Designing an antibody Fv against a bacterial ester cyclase

The target is an ester cyclase from the Terrabacteria group, or possibly one domain of it. The site is mostly helical and mixes charged side chains with hydrophobic patches.

Target sequence: MSTDDNKRVVSEFVRRCQDQHDLGFADEVFHPRFVNHYRPEGRVIPSGERPASGFQAFYGQLLRAFPDARMEIDEQIAEGDLVSTRKTLRGTHRGELWGLAPTGNTVEFEFIDIFRVADGMLIEHWTSMDLGALKSQLQTPRP

Starting antibody: VH: QVQLQESGPGLVKPSETLSLTCTVSGFSSDGITWHWVRQAPGKGLEWLGVIYKAGGTDYNTPFTSRLTISVDTSKNQFSLKLSSVTAADTAVYYCARGRSSAIQHWGQGTLVTVSS VL: EIVLTQSPDFQSVTPKEKVTITCRASQSVIIFLHWYQQKPDQSPKLLIKHVNTLESGIPSRFSGSGSGTDFTLTINSLEAEDAATYYCQQSFGSSWTFGQGTKLEIK

Predicted structure:
């Protein structure tokens, strides 16, 4: 598949799942052999019978904390079978997140991740999240 | 067992707004998309748009200025408003429910005629 | 806008024959191509999702193949009840489209 097609698969995943909250779409685009190299501290990833179940559990937790979350792609590059995406989640902290009670603060939380694409599906994932900025935004008293 | 039923006026005057409601019954917990599709007499299927669980919408390009799809979760209903109709908007209108990418469950369809 | 062009528009077929219907997309739709059946005076019915995955309850004589821009629906050993119009549909991006349809009649 072309690098343009690989970008389109990843951007559709972001749009449908992360921006539109259609988490069921992940079951259609995660490869049967999908592997996620990310494991957030303290998060229990369910023993997944389905390739997408770990993502659905993790992002579902984010959606409970930020029910108005929107995800915007800021930049996307691709080479070979890899796609790198820089994206920003924006929302309001209205639910518990990792032991922190809702603050009512707005957040702007950046991800940079890499997906490998095979057979038109997402087969591997790496991510880096700006957790420091997120914690600072949630702990800062509002003016 | 998901069931969908379209309701609304069968006759709409030119330049007015076509308004339909879809009532949904049956259990659903996963990846839900709500669609409107129409079919002019003797013609093929035309996708109008979708509303996602989060409330976002995608509309077929020719309809972006005239179409509004909305959902009322308290009534298990979603609706279609198509403004400034002409005779070209005469069609059978289907509401439908998808599991993300494919449109799995369809209503019976309702004919809407645009005529003076 | 991604245009889907089906071939043929119409075909008269004999029961037990193998039938193929093609769908060509103006741009790659990757794996986001689906097939529907519509019998006269009925609502459309999903047959196949994501190119080749049969929907629950659909007979195994139906199969799909292809990728990218070129796709095929195959009906092995056609049954009389398969007289219908068949549509391909793509769901890639924000503006989904159907093919123009292929009508099958049983001779």
């Amino acid at each position: 598949m072309s690098t343009d097609d690989n970008k389109r698969v990843v951007s559709e995943f972001v749009r449908r799942c992360q921006d539109q909250h259609d988490l069921g779409f992940a079951d259609e685009v995660f490869h049967p052999r999908f592997v996620n190299h990310y494991r957030p501290e303290g998060r229990v990833i369910p023993s997944g019978e389905r390739p997408a179940s770990g993502f659905q559990a993790f992002y579902g937790q984010l959606l409970r904390a930020f029910p108005d979350a929107r995800m915007e792609i800021d930049e996307q590059i691709a080479e070979g079978d890899l796609v790198s995406t820089r994206k920003t989640l924006r929302g309001t902290h209205r639910g518990e997140l990792w032991g922190l009670a809702p603050t009512g603060n707005t957040v702007e939380f950046e991800f940079i991740d890499i997906f490998r694409v095979a057979d038109g599906m997402l087969i591997e994932h790496w991510t880096s999240m700006d957790l420091g900025a997120l914690k600072s935004q949630l702990q800062t008293p509002r003016p | 067992q998901v069931q969908l039923q379209e309701s609304g006026p069968g006759l709409v005057k030119p330049s007015e707004t076509l308004s339909l409601t879809c009532t949904v019954s049956g259990f659903s917990s996963d990846g839900i998309t709500w669609h409107w599709v129409r079919q002019a007499p003797g013609k093929g299927l035309e996708w109008l748009g979708v509303i996602y669980k989060a409330g976002g919408t995608d509309y077929n390009t020719p309809f972006t200025s005239r179409l509004t799809i909305s959902v009322d979760t308290s009534k298990n209903q979603f609706s279609l408003k198509l403004s400034s109709v002409t005779a070209a908007d005469t069609a059978v209108y289907y509401c439908a429910r998808g599991r993300s990418s494919a449109i799995q469950h369809w209503g019976q369809g309702t004919l809407v005629t645009v005529s003076s | 806008e991604i245009v889907l062009t089906q071939s043929p528009d119409f075909q008269s077929v004999t029961p037990k024959e193998k039938v193929t219907i093609t769908c060509r997309a103006s741009q790659s739709v990757i794996i986001f191509l689906h097939w529907y059946q519509q019998k006269p005076d009925q609502s459309p019915k999903l047959l196949i999702k994501h190119v080749n995955t049969l929907e629950s309850g659909i007979p195994s004589r139906f199969s799909g193949s292809g990728s990218g821009t070129d796709f095929t629906l195959t009906i092995n050993s056609l049954e009389a009840e398969d007289a219908a119009t068949y549509y391909c549909q793509q769901s890639f991006g924000s503006s989904w489209t159907f093919g123009q349809g292929t009508k099958l009649e049983i001779k």

All structures and binding outcomes here are computed, and only experiments could confirm them. Numbering runs sequentially along each chain, without an antibody numbering scheme. Antibody residues are marked heavy or light; unmarked residues belong to the target.

1. The backbone of light Gly93 hydrogen-bonds to Glu12 and Arg15. Compared with the starting design, does histidine in place of light Gly93 improve binding? No, predicted binding declines. The histidine packs against and hydrogen-bonds to Arg8, but the backbone bonds disappear, as does the bond from light Ser28 to Arg8. Glycine probably lets this loop approach the helix more closely.

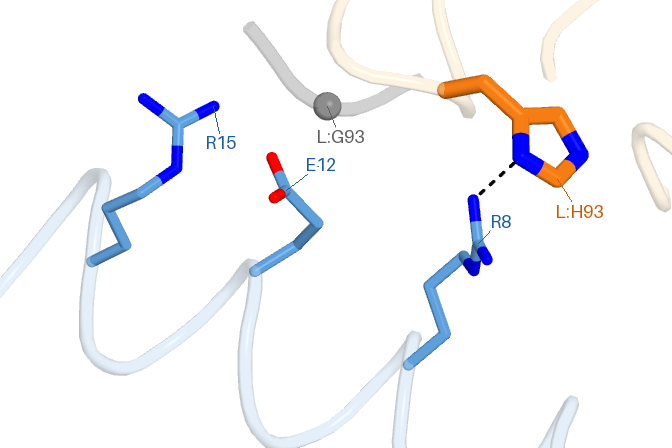
Histidine in place of light Gly93 near Arg8, Glu12 and Arg15, with the old residue gray, the new one orange and target residues blue. Here and below, any dashes link polar atoms that lie close in one sampled model; the text counts only contacts that most of the models share.

2. Heavy Asp58 forms a salt bridge with Arg15. How does glutamate in place of heavy Asp58 affect binding strength? Predicted strength decreases, so the starting design remains the current lead. The salt bridge survives, heavy Tyr52 gains a hydrogen bond to Arg15, and heavy Ser101 meets Phe25, so the contacts do not explain the decline.

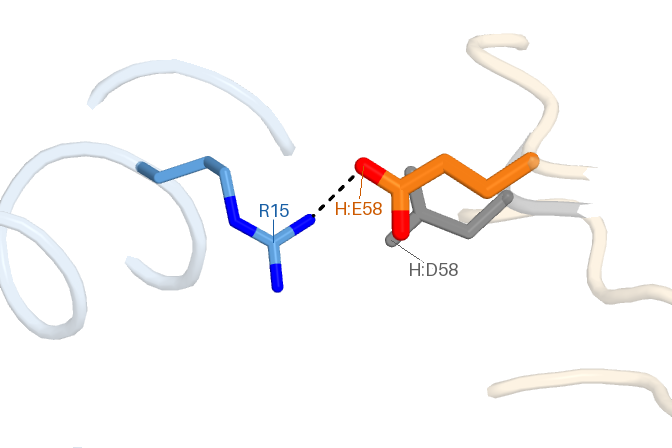
Glutamate in place of heavy Asp58, beside Arg15.

3. Heavy Gly31 grazes Asp22 and Gly24, light Ile30 rests against Met1, Asp5, Val9 and Gly120, and light Ser94 brushes Arg15. Would serine in place of heavy Gly31, phenylalanine in place of light Ile30 and histidine in place of light Ser94 give a better binder? Yes, a better binder is predicted, and this mutant becomes the current lead. The serine hydrogen-bonds to Asp22 and the Gly24 backbone, the phenylalanine covers Met1, Asp5, Arg8 and Val9, and the histidine lies against Arg15. Added polar bonds and broader packing may both help, though no replacement can be credited alone.

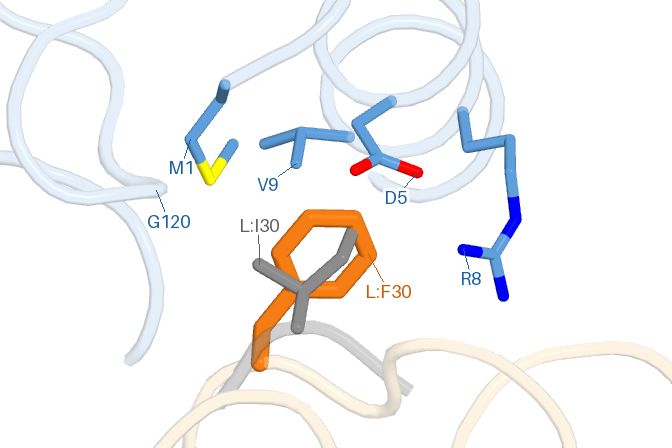
Phenylalanine in place of light Ile30, among Met1, Asp5, Arg8, Val9 and Gly120.

4. The light Ser28 backbone hydrogen-bonds to Arg8, light His50 bonds to and leans on Glu28, and light Phe92 lies against Arg8 and Glu12. Might tryptophan in place of light Ser28, arginine in place of light His50 and lysine in place of light Phe92 weaken binding? Yes, far poorer binding is expected. No reliable pose emerges, so contacts cannot explain it, though bulk and positive charge near Arg8 are plausible causes.

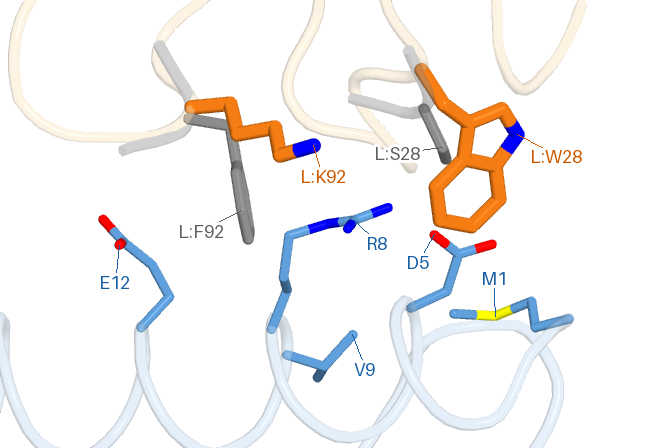
Tryptophan in place of light Ser28 and lysine in place of light Phe92, near Asp5, Arg8 and Glu12.

5. Heavy Tyr52 packs against Arg16 and Gln20, heavy Ala54 touches His21 and shares a backbone hydrogen bond with Gln20, and light Phe30 covers the patch around Val9. Is a mutant with leucine in place of heavy Tyr52, asparagine in place of heavy Ala54 and glutamine in place of light Phe30 an improvement? No, it is predicted to be a large step backward. Its placement is uncertain, but losing aromatic packing on both chains may be responsible.

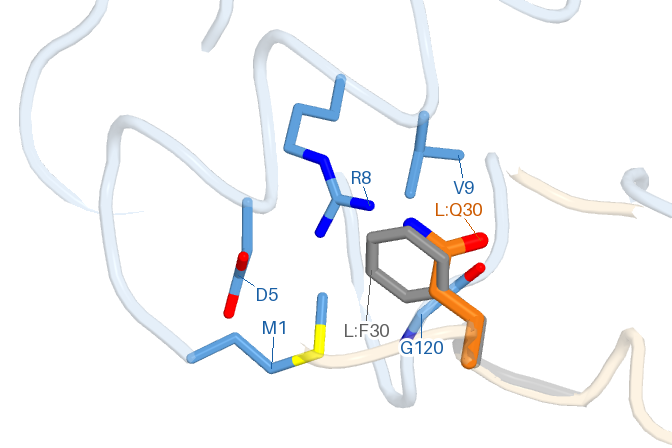
Glutamine in place of light Phe30, laid onto the earlier design's pose near Met1, Asp5, Arg8 and Val9.

6. Heavy Ser31 bonds to Asp22 and Gly24, heavy Thr33 skims Arg16, and the light Ser28 backbone bonds to Arg8. Assume arginine in place of heavy Ser31, glutamine in place of heavy Thr33 and aspartate in place of light Ser28. Is binding predicted to drop? Yes, it is predicted to drop steeply. The modelled complex is too uncertain to read, although the longer heavy-chain side chains could crowd the interface.

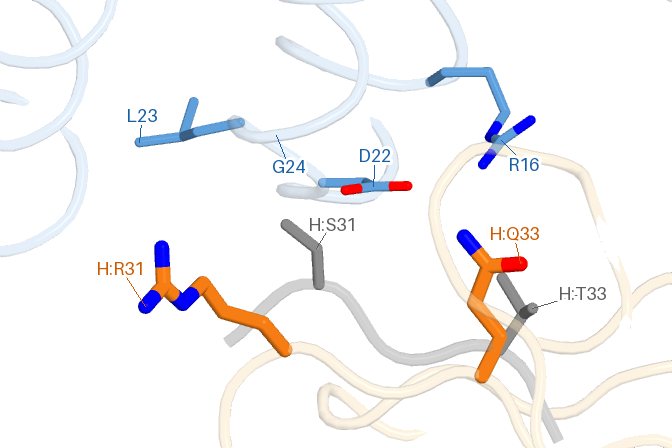
Arginine in place of heavy Ser31 and glutamine in place of heavy Thr33, laid onto the earlier design's pose near Arg16, Asp22 and Gly24.

7. Heavy Tyr52 contacts Arg16 and Gln20, the heavy Gly56 backbone bonds to Gln20, and light His94 rests on Arg15. Compared with the current lead, does binding improve with glutamine in place of heavy Tyr52, asparagine in place of heavy Gly56 and tyrosine in place of light His94? No, predicted binding declines sharply. There is no dependable pose, and removal of the heavy Tyr52 ring is again only a suspect.

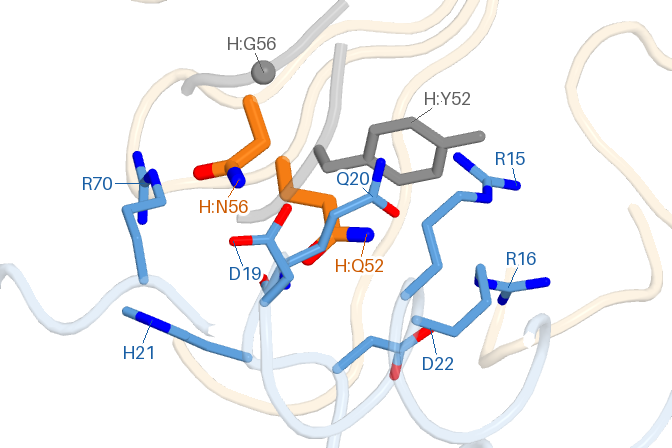
Glutamine in place of heavy Tyr52 and asparagine in place of heavy Gly56, near Arg15, Arg16 and Gln20.

8. Heavy Ser31 bonds to Asp22 and Gly24, heavy Asp58 pairs with Arg15, and heavy Ser100 bonds to Asp22 and, through its backbone, Arg16. What is the impact of asparagine in place of heavy Ser31, glutamate in place of heavy Asp58 and glycine in place of heavy Ser100? Computed binding strength decreases greatly. The links to Gly24, Arg15 and Arg16 persist, but the serines' bonds to Asp22 vanish. That loss probably compounds the cost of the glutamate, which is unfavorable alone.

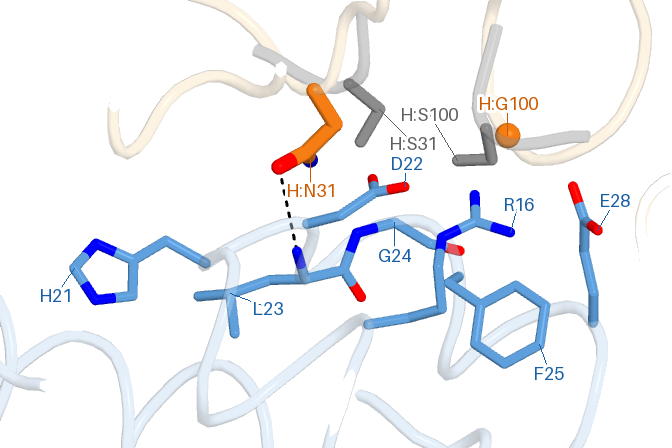
Asparagine in place of heavy Ser31 and glycine in place of heavy Ser100, near Arg16, Asp22 and Gly24.

9. Heavy Tyr52 sits against Arg16 and Gln20. Would tryptophan in place of heavy Tyr52 give a better binder? No, a much worse one is predicted, with no trustworthy pose. Aromatic character alone seems insufficient, perhaps because the larger ring does not fit.

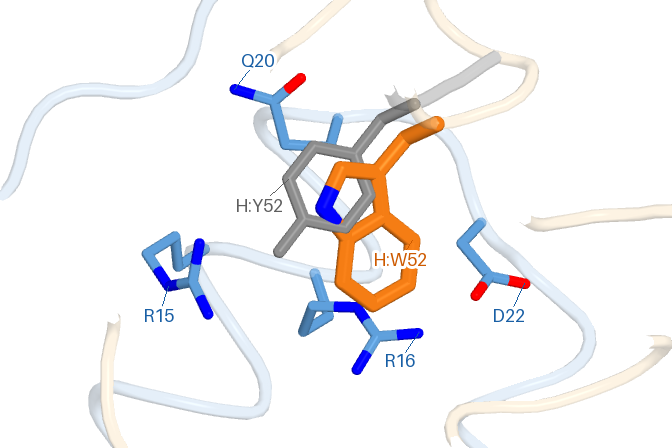
Tryptophan in place of heavy Tyr52, laid onto the earlier design's pose near Arg15, Arg16, Gln20 and Asp22.

10. Light Ile31 makes only glancing contact with Glu28 and Met121. Might a mutant with lysine in place of light Ile31 be expected to bind more poorly? No, it is predicted to bind better and becomes the current lead. The lysine merely grazes Met121, so direct contacts do not explain the gain. Longer-range attraction to acidic Glu28 is one possibility.

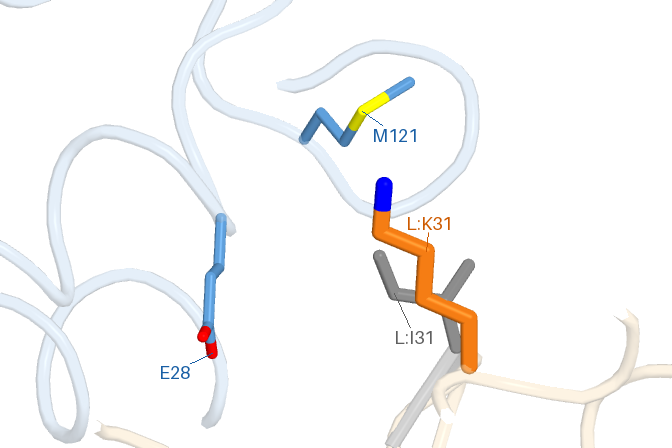
Lysine in place of light Ile31, near Glu28 and Met121.

11. Heavy Asp30 has no lasting target contact, heavy Ala54 meets Gln20, His21 and Arg70, and the heavy Gly56 backbone bonds to Gln20. Are glutamate in place of heavy Asp30, serine in place of heavy Ala54 and asparagine in place of heavy Gly56 an improvement? No, predicted binding is on par, and the current lead stays. The glutamate remains unengaged, the serine bonds to the Gln20 backbone, and the asparagine bonds to Gln20 and the Asp19 backbone. Lost packing of light Phe32 against Glu28 and light Trp96 against Arg16 may offset these bonds.

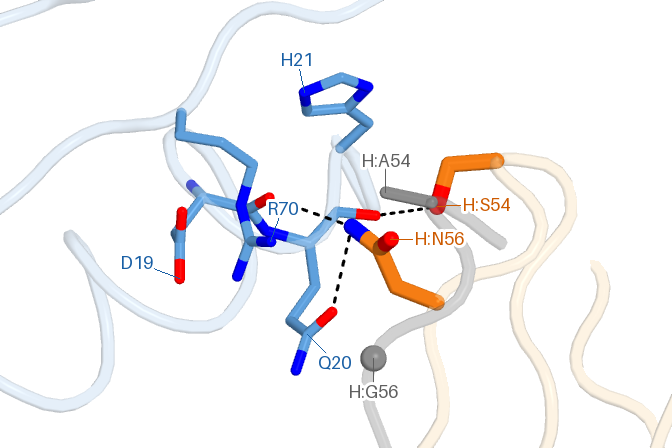
Serine in place of heavy Ala54 and asparagine in place of heavy Gly56, near Asp19, Gln20, His21 and Arg70.

12. Heavy Gly55 brushes Gln20, the light Ser28 backbone bonds to Arg8, and light His50 bonds to Glu28. Assume alanine in place of heavy Gly55, glycine in place of light Ser28 and phenylalanine in place of light His50. Is binding predicted to drop? Yes, a large drop is predicted. The alanine makes no stable contact, while the glycine keeps the Arg8 bond. The phenylalanine touches Glu28 but cannot hydrogen-bond, and heavy Ser101 loses its bond there too. Although light Lys31 now reaches the Glu28 backbone, depriving the carboxylate of partners is probably costly.

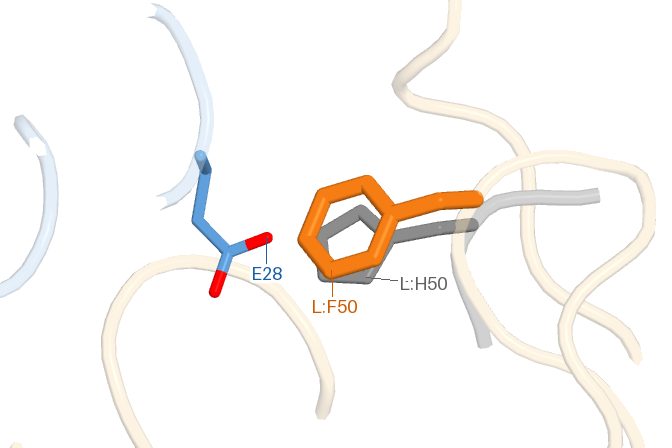
Phenylalanine in place of light His50, beside Glu28.

13. The heavy Gly56 backbone bonds to Gln20, heavy Ala102 has no consistent contact, and light His94 leans on Arg15. Compared with the current lead, does binding improve with asparagine in place of heavy Gly56, valine in place of heavy Ala102 and serine in place of light His94? Yes, predicted binding improves, and all three replacements are carried forward. The asparagine packs against Gln20, the valine grazes Glu28, and the restored serine skims Arg15. Heavy Ser101 gains a bond to Arg16, while heavy Ala54 loses its backbone bond to Gln20. These mixed changes leave the cause unclear.

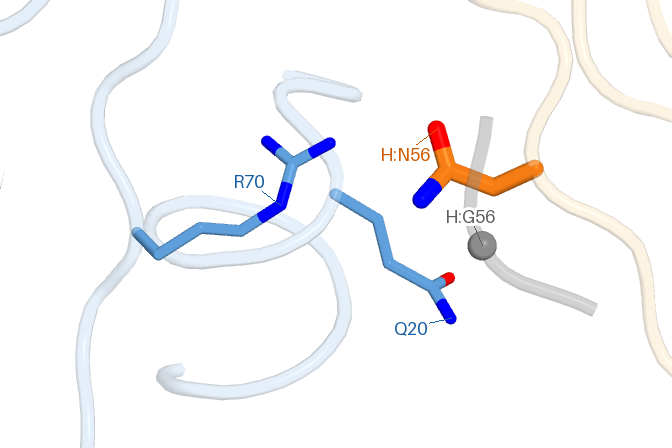
Asparagine in place of heavy Gly56, near Gln20 and Arg70.

14. Heavy Tyr52 rests against Arg16 and Gln20, heavy Ala54 now just brushes Gln20, and the light Ser28 backbone bonds to Arg8. What do phenylalanine in place of heavy Tyr52, isoleucine in place of heavy Ala54 and aspartate in place of light Ser28 do to binding strength? Predicted strength decreases greatly. The antibody adopts a different pose, with the phenylalanine grazing Asp27, the isoleucine against Pro32 and Met121, and the aspartate salt-bridged to Arg64. The move suggests that this combination fits the original site poorly.

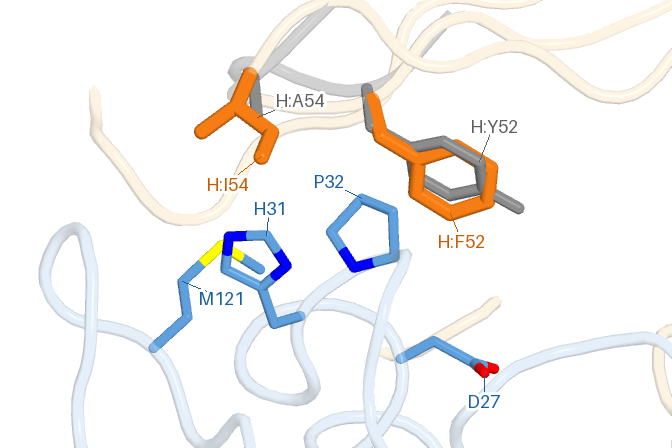
Isoleucine in place of heavy Ala54 and phenylalanine in place of heavy Tyr52, near Asp27, Pro32 and Met121, with the earlier binder laid onto the mutant's pose.

The best design is mutant 13, predicted to bind far better than the start, with a confidently modelled interface. Its retained replacements are heavy Ser31, heavy Asn56, heavy Val102, light Phe30 and light Lys31.

Final antibody: VH: QVQLQESGPGLVKPSETLSLTCTVSGFSSDSITWHWVRQAPGKGLEWLGVIYKAGNTDYNTPFTSRLTISVDTSKNQFSLKLSSVTAADTAVYYCARGRSSVIQHWGQGTLVTVSS VL: EIVLTQSPDFQSVTPKEKVTITCRASQSVFKFLHWYQQKPDQSPKLLIKHVNTLESGIPSRFSGSGSGTDFTLTINSLEAEDAATYYCQQSFGSSWTFGQGTKLEIK

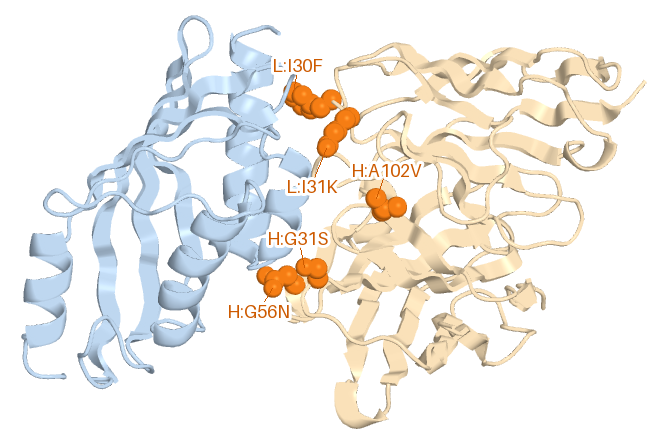
The whole final complex, with the target pale blue, the antibody pale orange and side chains that differ from the start as orange spheres.

On the heavy chain, the predictions favor tyrosine at position 52 against Arg16 and Gln20, aspartate at 58 paired with Arg15, and small hydroxyl side chains at 31, 100 and 101 to engage Asp22 and Glu28. Heavy Asn56 and heavy Val102 are compatible with this arrangement, though neither is tested alone.

On the light chain, they favor aromatic rings at 30 and 92 around Arg8 and Val9, and at 32 against Phe25. They also favor lysine at 31, polar histidine at 50 beside Glu28, and glycine at 93, whose backbone reaches Glu12 and Arg15.

Single replacements argue against tryptophan at heavy 52, glutamate at heavy 58 and histidine at light 93. Combined replacements suggest, less firmly, avoiding other changes to heavy Tyr52 or light Ser28, and any that strip hydrogen-bond partners from Asp22 or Glu28.